The target is a PIN domain-containing protein from Cystobacterineae: MLTSTFKSVLDACVLFPFSLRDTLLRAAHAGHYQPYWSAQILEEMRRNLVSTATTTEERARSLIAQMQKAFPNALVTGHESLVPDLRNHEGDRHVVAVALHAHAQVIVTSNLKHFRAKDLPRGIEAQHPDEFLVNLFDLDPSRMMALLKKQTAALKRPPMELPQLLDGLAKTVPAFAQLIREELGD

The starting design is a 67-residue minibinder with four helices: MKLTEEQAKELREKAKEKWLKANPDKDEEDFFFSYEQLGMELYDIFFEGGSGESFEEALEKVMEKLK

Folding the sequences together gives this model.
């Protein structure tokens, strides 16, 4: 994996939508980047999924356990002391502190207004998940295509083909979904 | 408005009923797949809306996002 040293923090909001979360985690598992998060990020994911009736408490806890088992090095601790030195939106400083502590270069978030470039430490940038996935595709298109096909083959309820997966992804990452449709041809 | 968790469950069930009626060739697994893509949009509708919005207004917004 030529790109396995690239480090990214996944903000809670990119973990809320099912297809987006599944795609990001599969890309990390395949070695496209190293994911990082904190207990607070995972708690925000759990709370959102349960409070919006998207999933049950039991399933949300199981999801967290599975993520931590799959990515044992992703959990960052000890970063909280960095928060007082940060200048971005107060409620999201903990996410930037995770990036600093892990030495991550990218924060993947749909909430870019809270991570303005002028407010971030040098060497850290925020990317919308749409931009992030397009960048991963541009680095290795055939490998990303294979990942998505494998993703559809693993989904059992409902039975799914790649166009249906792309319809789900288009809700949150429309440029990426369109890029994949164009790669499939026409 | 801020929906309670019980109100969020009620809203999802009403959204499911309306969605399945509008999509008679689909089943509830198809509905849940569509619903679970909404992410932050659900949070915004359920918890960040103005104080004057009603349950029915929240339901209407969810149905629009499911199109």
């Amino acid at each position: 994996m030529l790109t396995s040293t690239f480090k990214s923090v996944l903000d809670a909001c990119v973990l809320f939508p099912f297809s987006l979360r599944d795609t990001l985690l599969r890309a990390a598992h395949a070695g496209h980047y190293q994911p990082y998060w904190s207990a607070q990020i995972l708690e925000e994911m759990r709370r959102n999924l349960v409070s919006t009736a998207t999933t049950t408490e039991e399933r949300a806890r199981s999801l967290i356990a599975q993520m931590q088992k799959a990515f044992p090095n992703a959990l960052v601790t000890g970063h909280e002391s960095l928060v007082p030195d940060l200048r971005n939106h107060e409620g999201d400083r903990h996410v930037v502190a995770v990036a600093l502590h892990a030495h991550a270069q990218v924060i993947v978030t749909s909430n870019l207004k809270h991570f303005r470039a002028k407010d971030l430490p040098r060497g850290i940038e925020a990317q919308h998940p749409d931009e992030f996935l397009v960048n991963l595709f541009d680095l290795d298109p055939s490998r990303m295509m294979a990942l998505l096909k494998k993703q559809t083959a693993a989904l059992k309820r409902p039975p799914m083909e790649l166009p249906q997966l792309l319809d789900g992804l288009a809700k949150t990452v429309p440029a990426f979904a369109q890029l994949i449709r164009e790669e499939l041809g026409d | 408005m801020k929906l309670t968790e019980e109100q969020a469950k009620e809203l999802r069930e009403k959204a499911k009923e309306k969605w399945l009626k509008a999509n008679p060739d689909k089943d509830e697994e198809d509905f849940f797949f569509s619903y679970e893509q909404l992410g932050m949009e659900l949070y915004d509708i359920f918890f960040e809306g103005g104080s004057g919005e009603s349950f029915e207004e929240a339901l209407e917004k969810v149905m629009e996002k499911l199109k």

The site on the target has three parts: a mostly helical stretch from Cys13 to Leu20, a helix and loop from Asn48 to Thr54, and a loop and helix from Arg157 to Thr172. All structures and effects on binding here are a prediction model's best guesses, not measurements. Each variant is compared with the baseline, the best design so far.

What does A8W+Q37E+F46L do to the starting design? Binder Gln37 hydrogen-bonds to target Ser19 and rests against Gly168 and Lys171. Binder Ala8 grazes target residues 51–53, and binder Phe46 leans on Thr52 in that stretch.

Result: Predicted affinity decreases sharply, and the model finds no convincing placement. A charge beside target Ser19 or a bulky tryptophan could be responsible, but the changes cannot be separated.

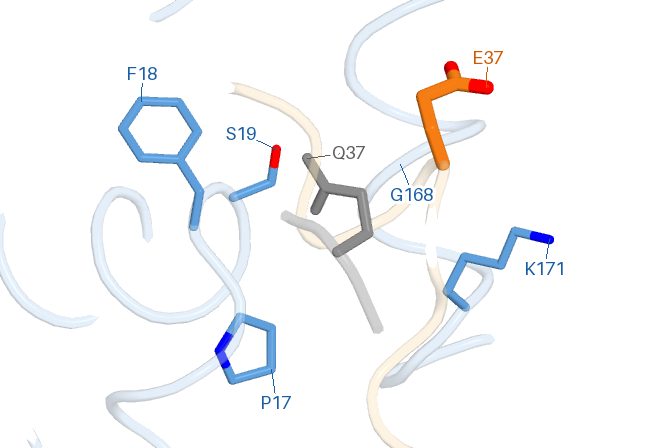
Q37E overlaid on the earlier pose near target Ser19, Gly168 and Lys171, with the old side chain gray, the new one orange and target residues blue. Dashes in these pictures mark polar contacts in a single prediction; the text follows the consensus of the predictions, so the two can differ.

What about E29D+Q37N, which shortens two helix 2 side chains by one carbon each? Binder Glu29 forms a salt bridge with target Arg157, while binder Gln37 bonds to target Ser19.

Result: Computed binding goes up, and this becomes the baseline. Asp29 keeps the salt bridge and also nestles against target Arg157 and Pro158, while Asn37 keeps both hydrogen bonds. Shorter side chains may make the same bonds with less flexibility to lose.

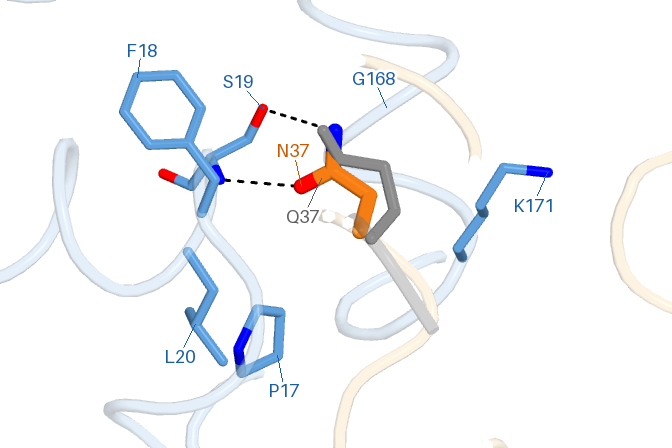
Q37N beside target Phe18, Ser19 and Gly168.

How does R12E+Y35R fare? Binder Arg12 and Tyr35 hydrogen-bond to the target backbone at Ala53 and Thr52, respectively.

Result: The variant is far less likely to bind, by the model, and has no reliable pose. Glutamate cannot donate a hydrogen bond as arginine does, and arginine lacks tyrosine's ring, so either change may contribute.

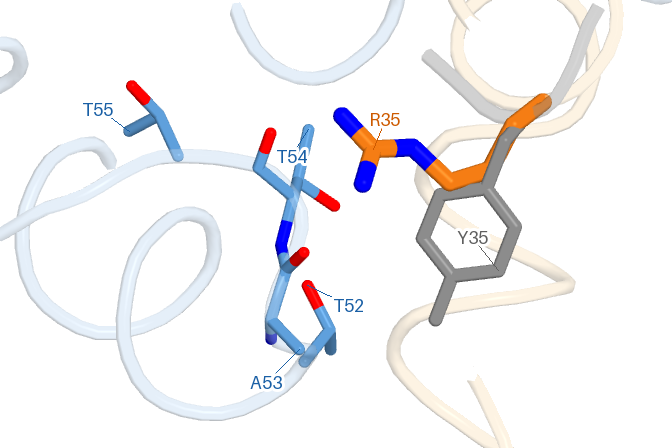
Y35R overlaid on the earlier pose near target Thr52, Ala53 and Thr54.

What happens with D30T+F33Y+F46L? Binder Asp30 skims target Pro158, and binder Phe46 touches target Thr52. Binder Phe33 lies among target Phe18, Pro158, Met160 and Gly168.

Result: The variant is predicted to bind more tightly, and all three changes carry forward. Tyr33 adds hydrogen bonds to target Ser19 and the Leu165 backbone, while binder Thr30 and Leu46 touch what their predecessors did. The new hydroxyl is a plausible explanation, though it is not tested alone.

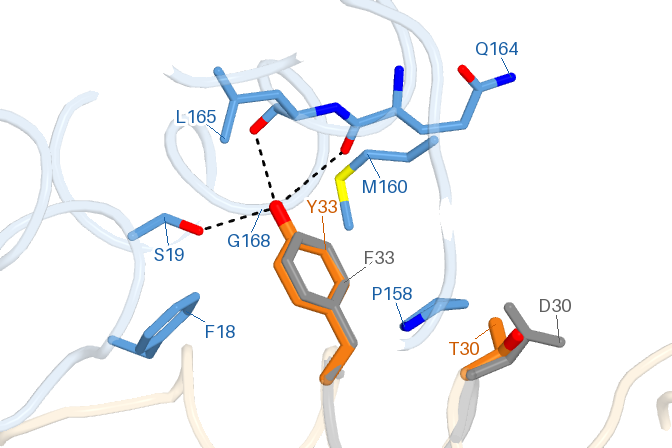
F33Y and D30T with target Ser19, Pro158, Met160 and Leu165.

And T30D+N37Q+F47Y? The first two changes restore starting residues where the binder brushes target Pro158 and bonds to Ser19. Binder Phe47 sits against target Ser51 and Thr52.

Result: Computed binding goes down steeply, with no dependable placement. Asp30 and Gln37 were both accommodated earlier, so perhaps the Tyr47 hydroxyl fits poorly, or glutamine is too long now that binder Tyr33 also reaches target Ser19.

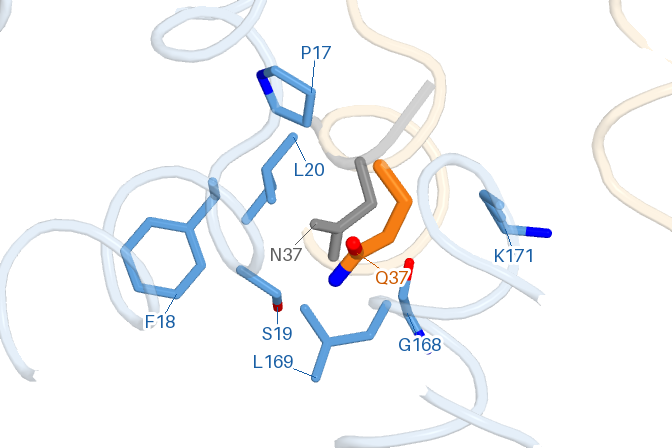
N37Q overlaid on the earlier pose near target Ser19, Gly168 and Lys171.

What does E5D+L38R do? Binder Glu5 contacts target Ser51, and binder Leu38 lies against target Lys171.

Result: Predicted affinity decreases greatly, and the model cannot settle on a complex. Arginine may repel the target's lysine, although shortening Glu5 could also matter.

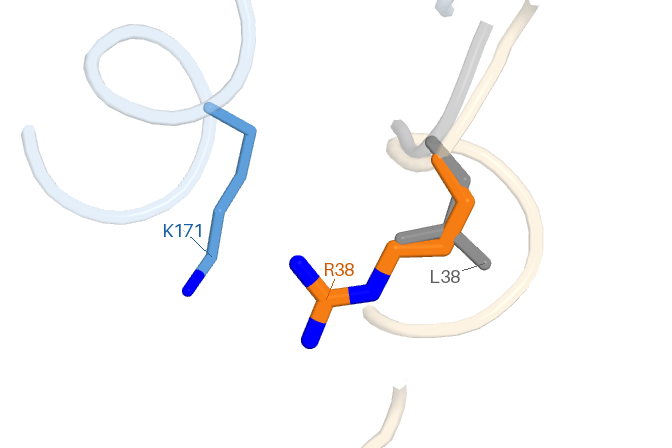
L38R next to target Lys171.

What about S34N alone? Binder Ser34, in helix 2, only just reaches target Lys171.

Result: The variant is more likely to bind, by the model, and becomes the baseline. Asn34 still makes only glancing contact, but binder Tyr33 now meets target Pro158. The benefit may be indirect, through a small shift of that ring.

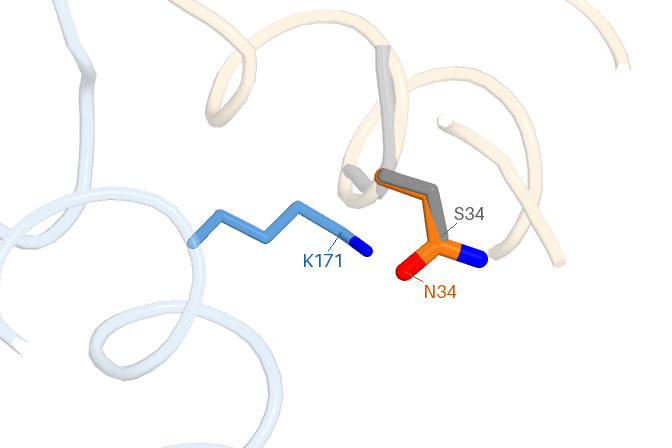
S34N next to target Lys171.

How does A22E fare? Binder Ala22, in helix 1, has no consistent contact with the target.

Result: Computed binding goes down. Glu22 makes no lasting contact either, yet binder Met40 loses target Cys13, and binder Lys65 loses its backbone hydrogen bond to target Lys171. The contacts do not show how the effect travels.

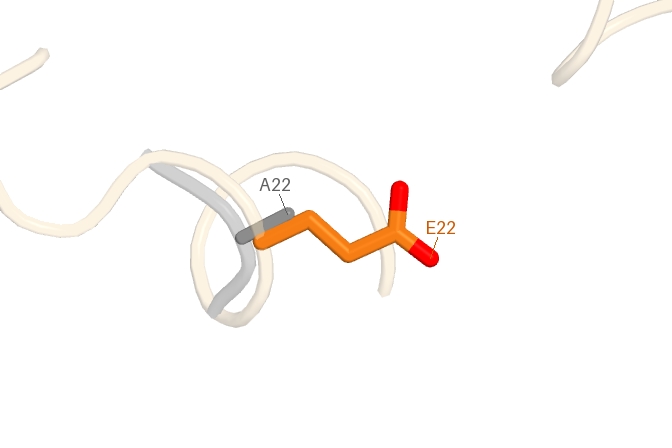
A22E, with no target residue close enough to draw.

What happens with F32D? Binder Phe32 is in helix 2 but does not steadily engage the target.

Result: Predicted affinity is about the same, so the baseline keeps Phe32. Asp32 also stays off the interface. Binder Tyr35 lets go of target Thr52 and Thr54, and binder Tyr33 of target Pro158, but a new hydrogen bond from binder Arg12 to the target's Thr54 backbone may compensate.

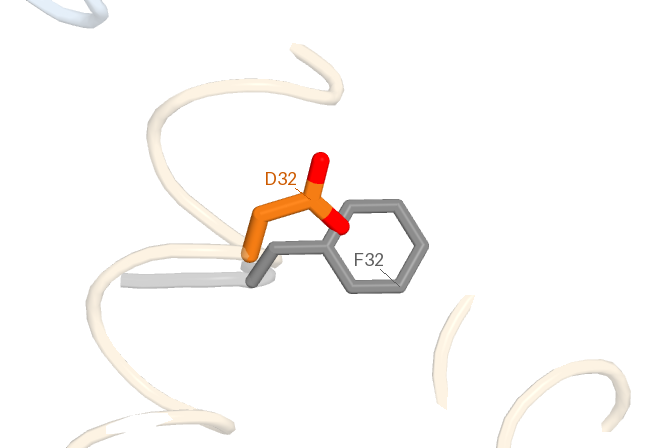
F32D, with no target residue within drawing range.

What does Y33L+L46V do? Binder Tyr33 bonds to target Ser19 and Leu165 amid nonpolar neighbors, and binder Leu46 rests on target Thr52.

Result: The variant is predicted to bind much more weakly. Leu33 retains target Phe18, Pro158 and Met160 but loses Gly168 and both hydrogen bonds. Val46 leaves target Thr52 and merely grazes Ser51. Either smaller side chain may fall short of its partners.

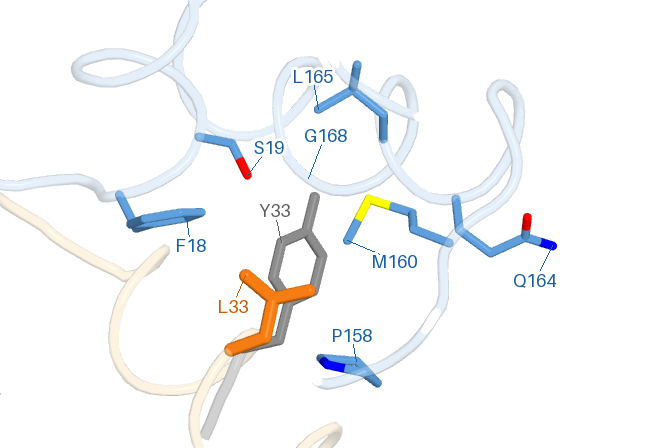
Y33L among target Phe18, Ser19, Pro158, Met160 and Leu165.

What about E5K+D27T+G49E? Binder Glu5 touches target Ser51, while binder Asp27 and Gly49 lie in loops off the interface.

Result: Computed binding goes down a long way. Lys5 hardly reaches target Ser51, binder Ala8 loses target Thr52, and neither loop residue gains a contact. This variant alone cannot assign the cause.

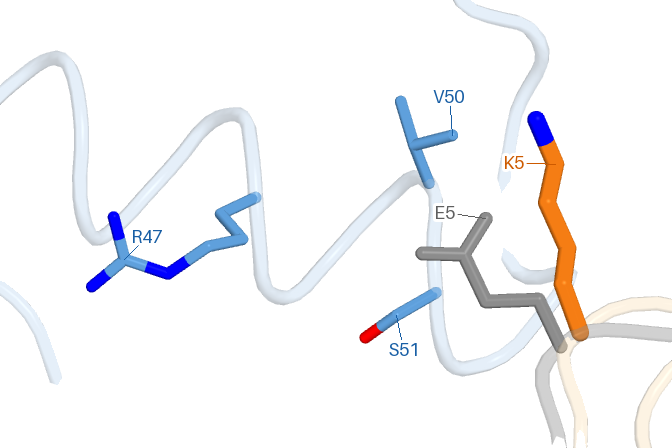
E5K near target Arg47, Val50 and Ser51.

How does E5K+D27T fare, changing the same Ser51 contact and loop aspartate but leaving binder Gly49 alone?

Result: Predicted affinity decreases against the baseline, though less severely. Lys5 shifts to target Val50, and binder Lys9 and Tyr33 lose target Ala53 and Pro158, respectively. The comparison suggests G49E added to the previous loss, perhaps because that loop needs glycine's backbone freedom.

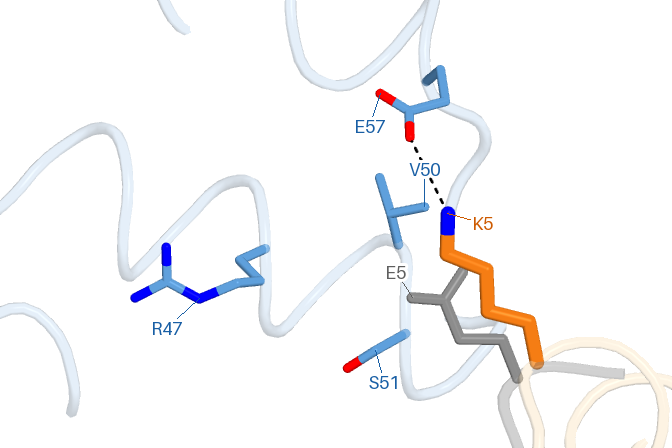
E5K with target Arg47, Val50, Ser51 and Glu57.

And E5K+E41D+G49E? Alongside the Glu5 and Gly49 changes, this shortens binder Glu41, a helix 3 residue that brushes target Lys171.

Result: By the model, the variant is much less likely to bind. Asp41 falls out of contact, and Lys5 only skims target Ser51. This fits a cost from the two repeated changes and leaves the role of E41D unclear.

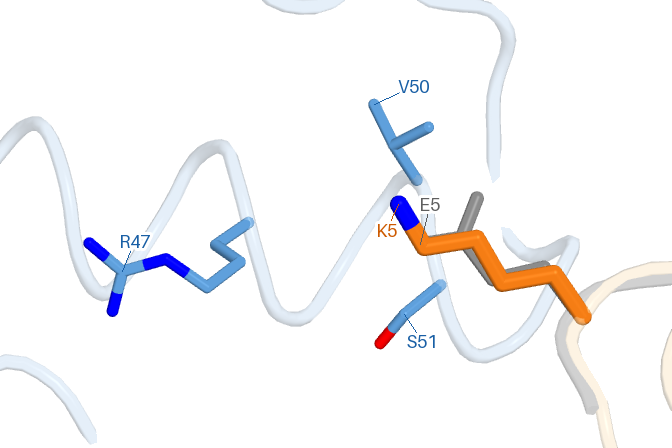
E5K beside target Arg47, Val50 and Ser51.

What happens with E53L+M63L? Neither binder Glu53, in a loop, nor Met63, in helix 4, has a stable target contact.

Result: Predicted affinity decreases substantially. Neither leucine engages the target, so the contacts offer no explanation. An effect on the binder's own fold is possible.

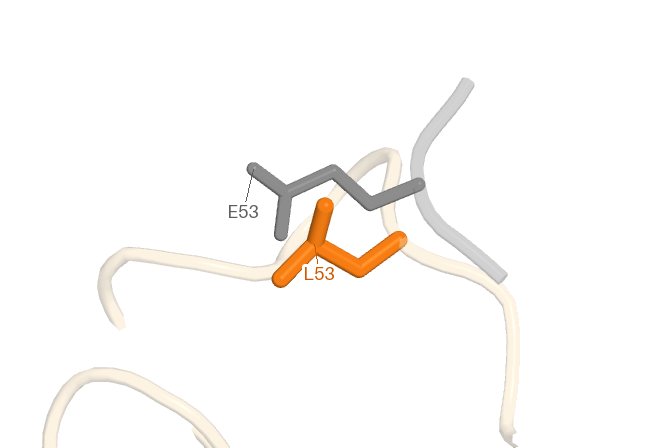
E53L, with no target residue near enough to show.

What does L46H do? Binder Leu46, in helix 3, presses against target Thr52.

Result: The variant is predicted to bind far more weakly. His46 still touches Thr52, but binder Lys9, Met40 and Tyr43 lose target Ala53, Cys13 and Thr52, respectively. Since phenylalanine and leucine are both accommodated here, polarity is a likelier problem than size.

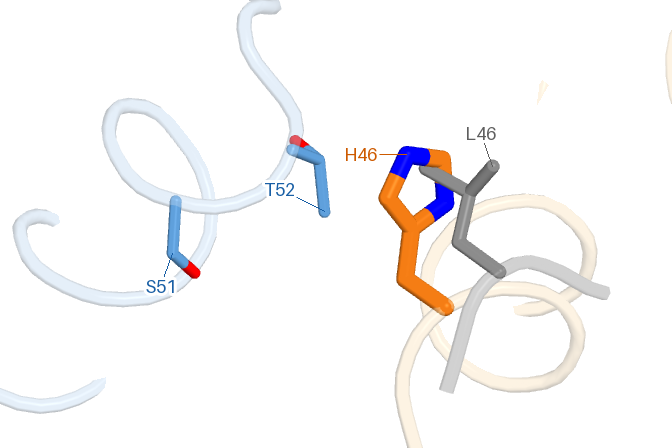
L46H beside target Ser51 and Thr52.

The best design overall carries E29D+D30T+F33Y+S34N+Q37N+F46L. Its interface is confidently modelled, and it is predicted to bind much more tightly than the start: MKLTEEQAKELREKAKEKWLKANPDKDEDTFFYNYENLGMELYDILFEGGSGESFEEALEKVMEKLK

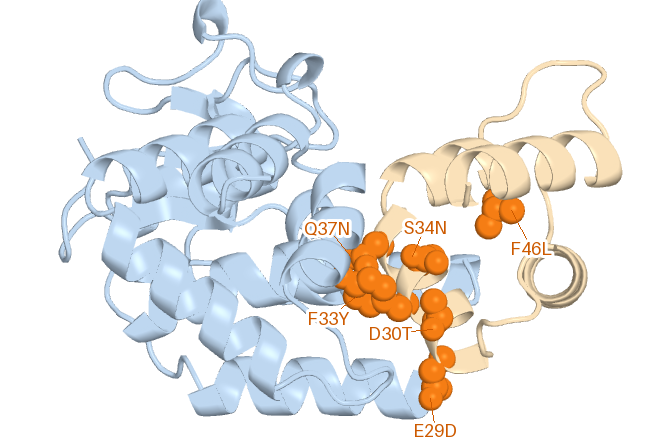
The final complex, with the target pale blue, the binder pale orange and side chains that differ from the start as orange spheres.

What does this target want from a binder? The predictions favor a helix 2 that combines packing with hydrogen bonds. Tyrosine at 33 lies against target Phe18, Pro158, Met160 and Gly168 while bonding to Ser19 and Leu165. A short, neutral amide at 37 also bonds to target Ser19, aspartate at 29 meets target Arg157, and binder Glu36 pairs backbone to backbone with target Phe18. Asparagine at 34 is the only favorable change tested alone.

Around target Ser51 to Thr54, the predictions favor nonpolar side chains at binder positions 42, 46 and 47, with binder Arg12 and Tyr35 bonding to the target backbone. They disfavor histidine at 46, glutamate at 22 and, at least alongside E5K+D27T, glutamate in place of Gly49. On weaker evidence from combined changes, they also disfavor new charges at 35, 37 or 38, reversed charges at 5 or 12, smaller side chains at 33 and 46, and leucines at 53 and 63.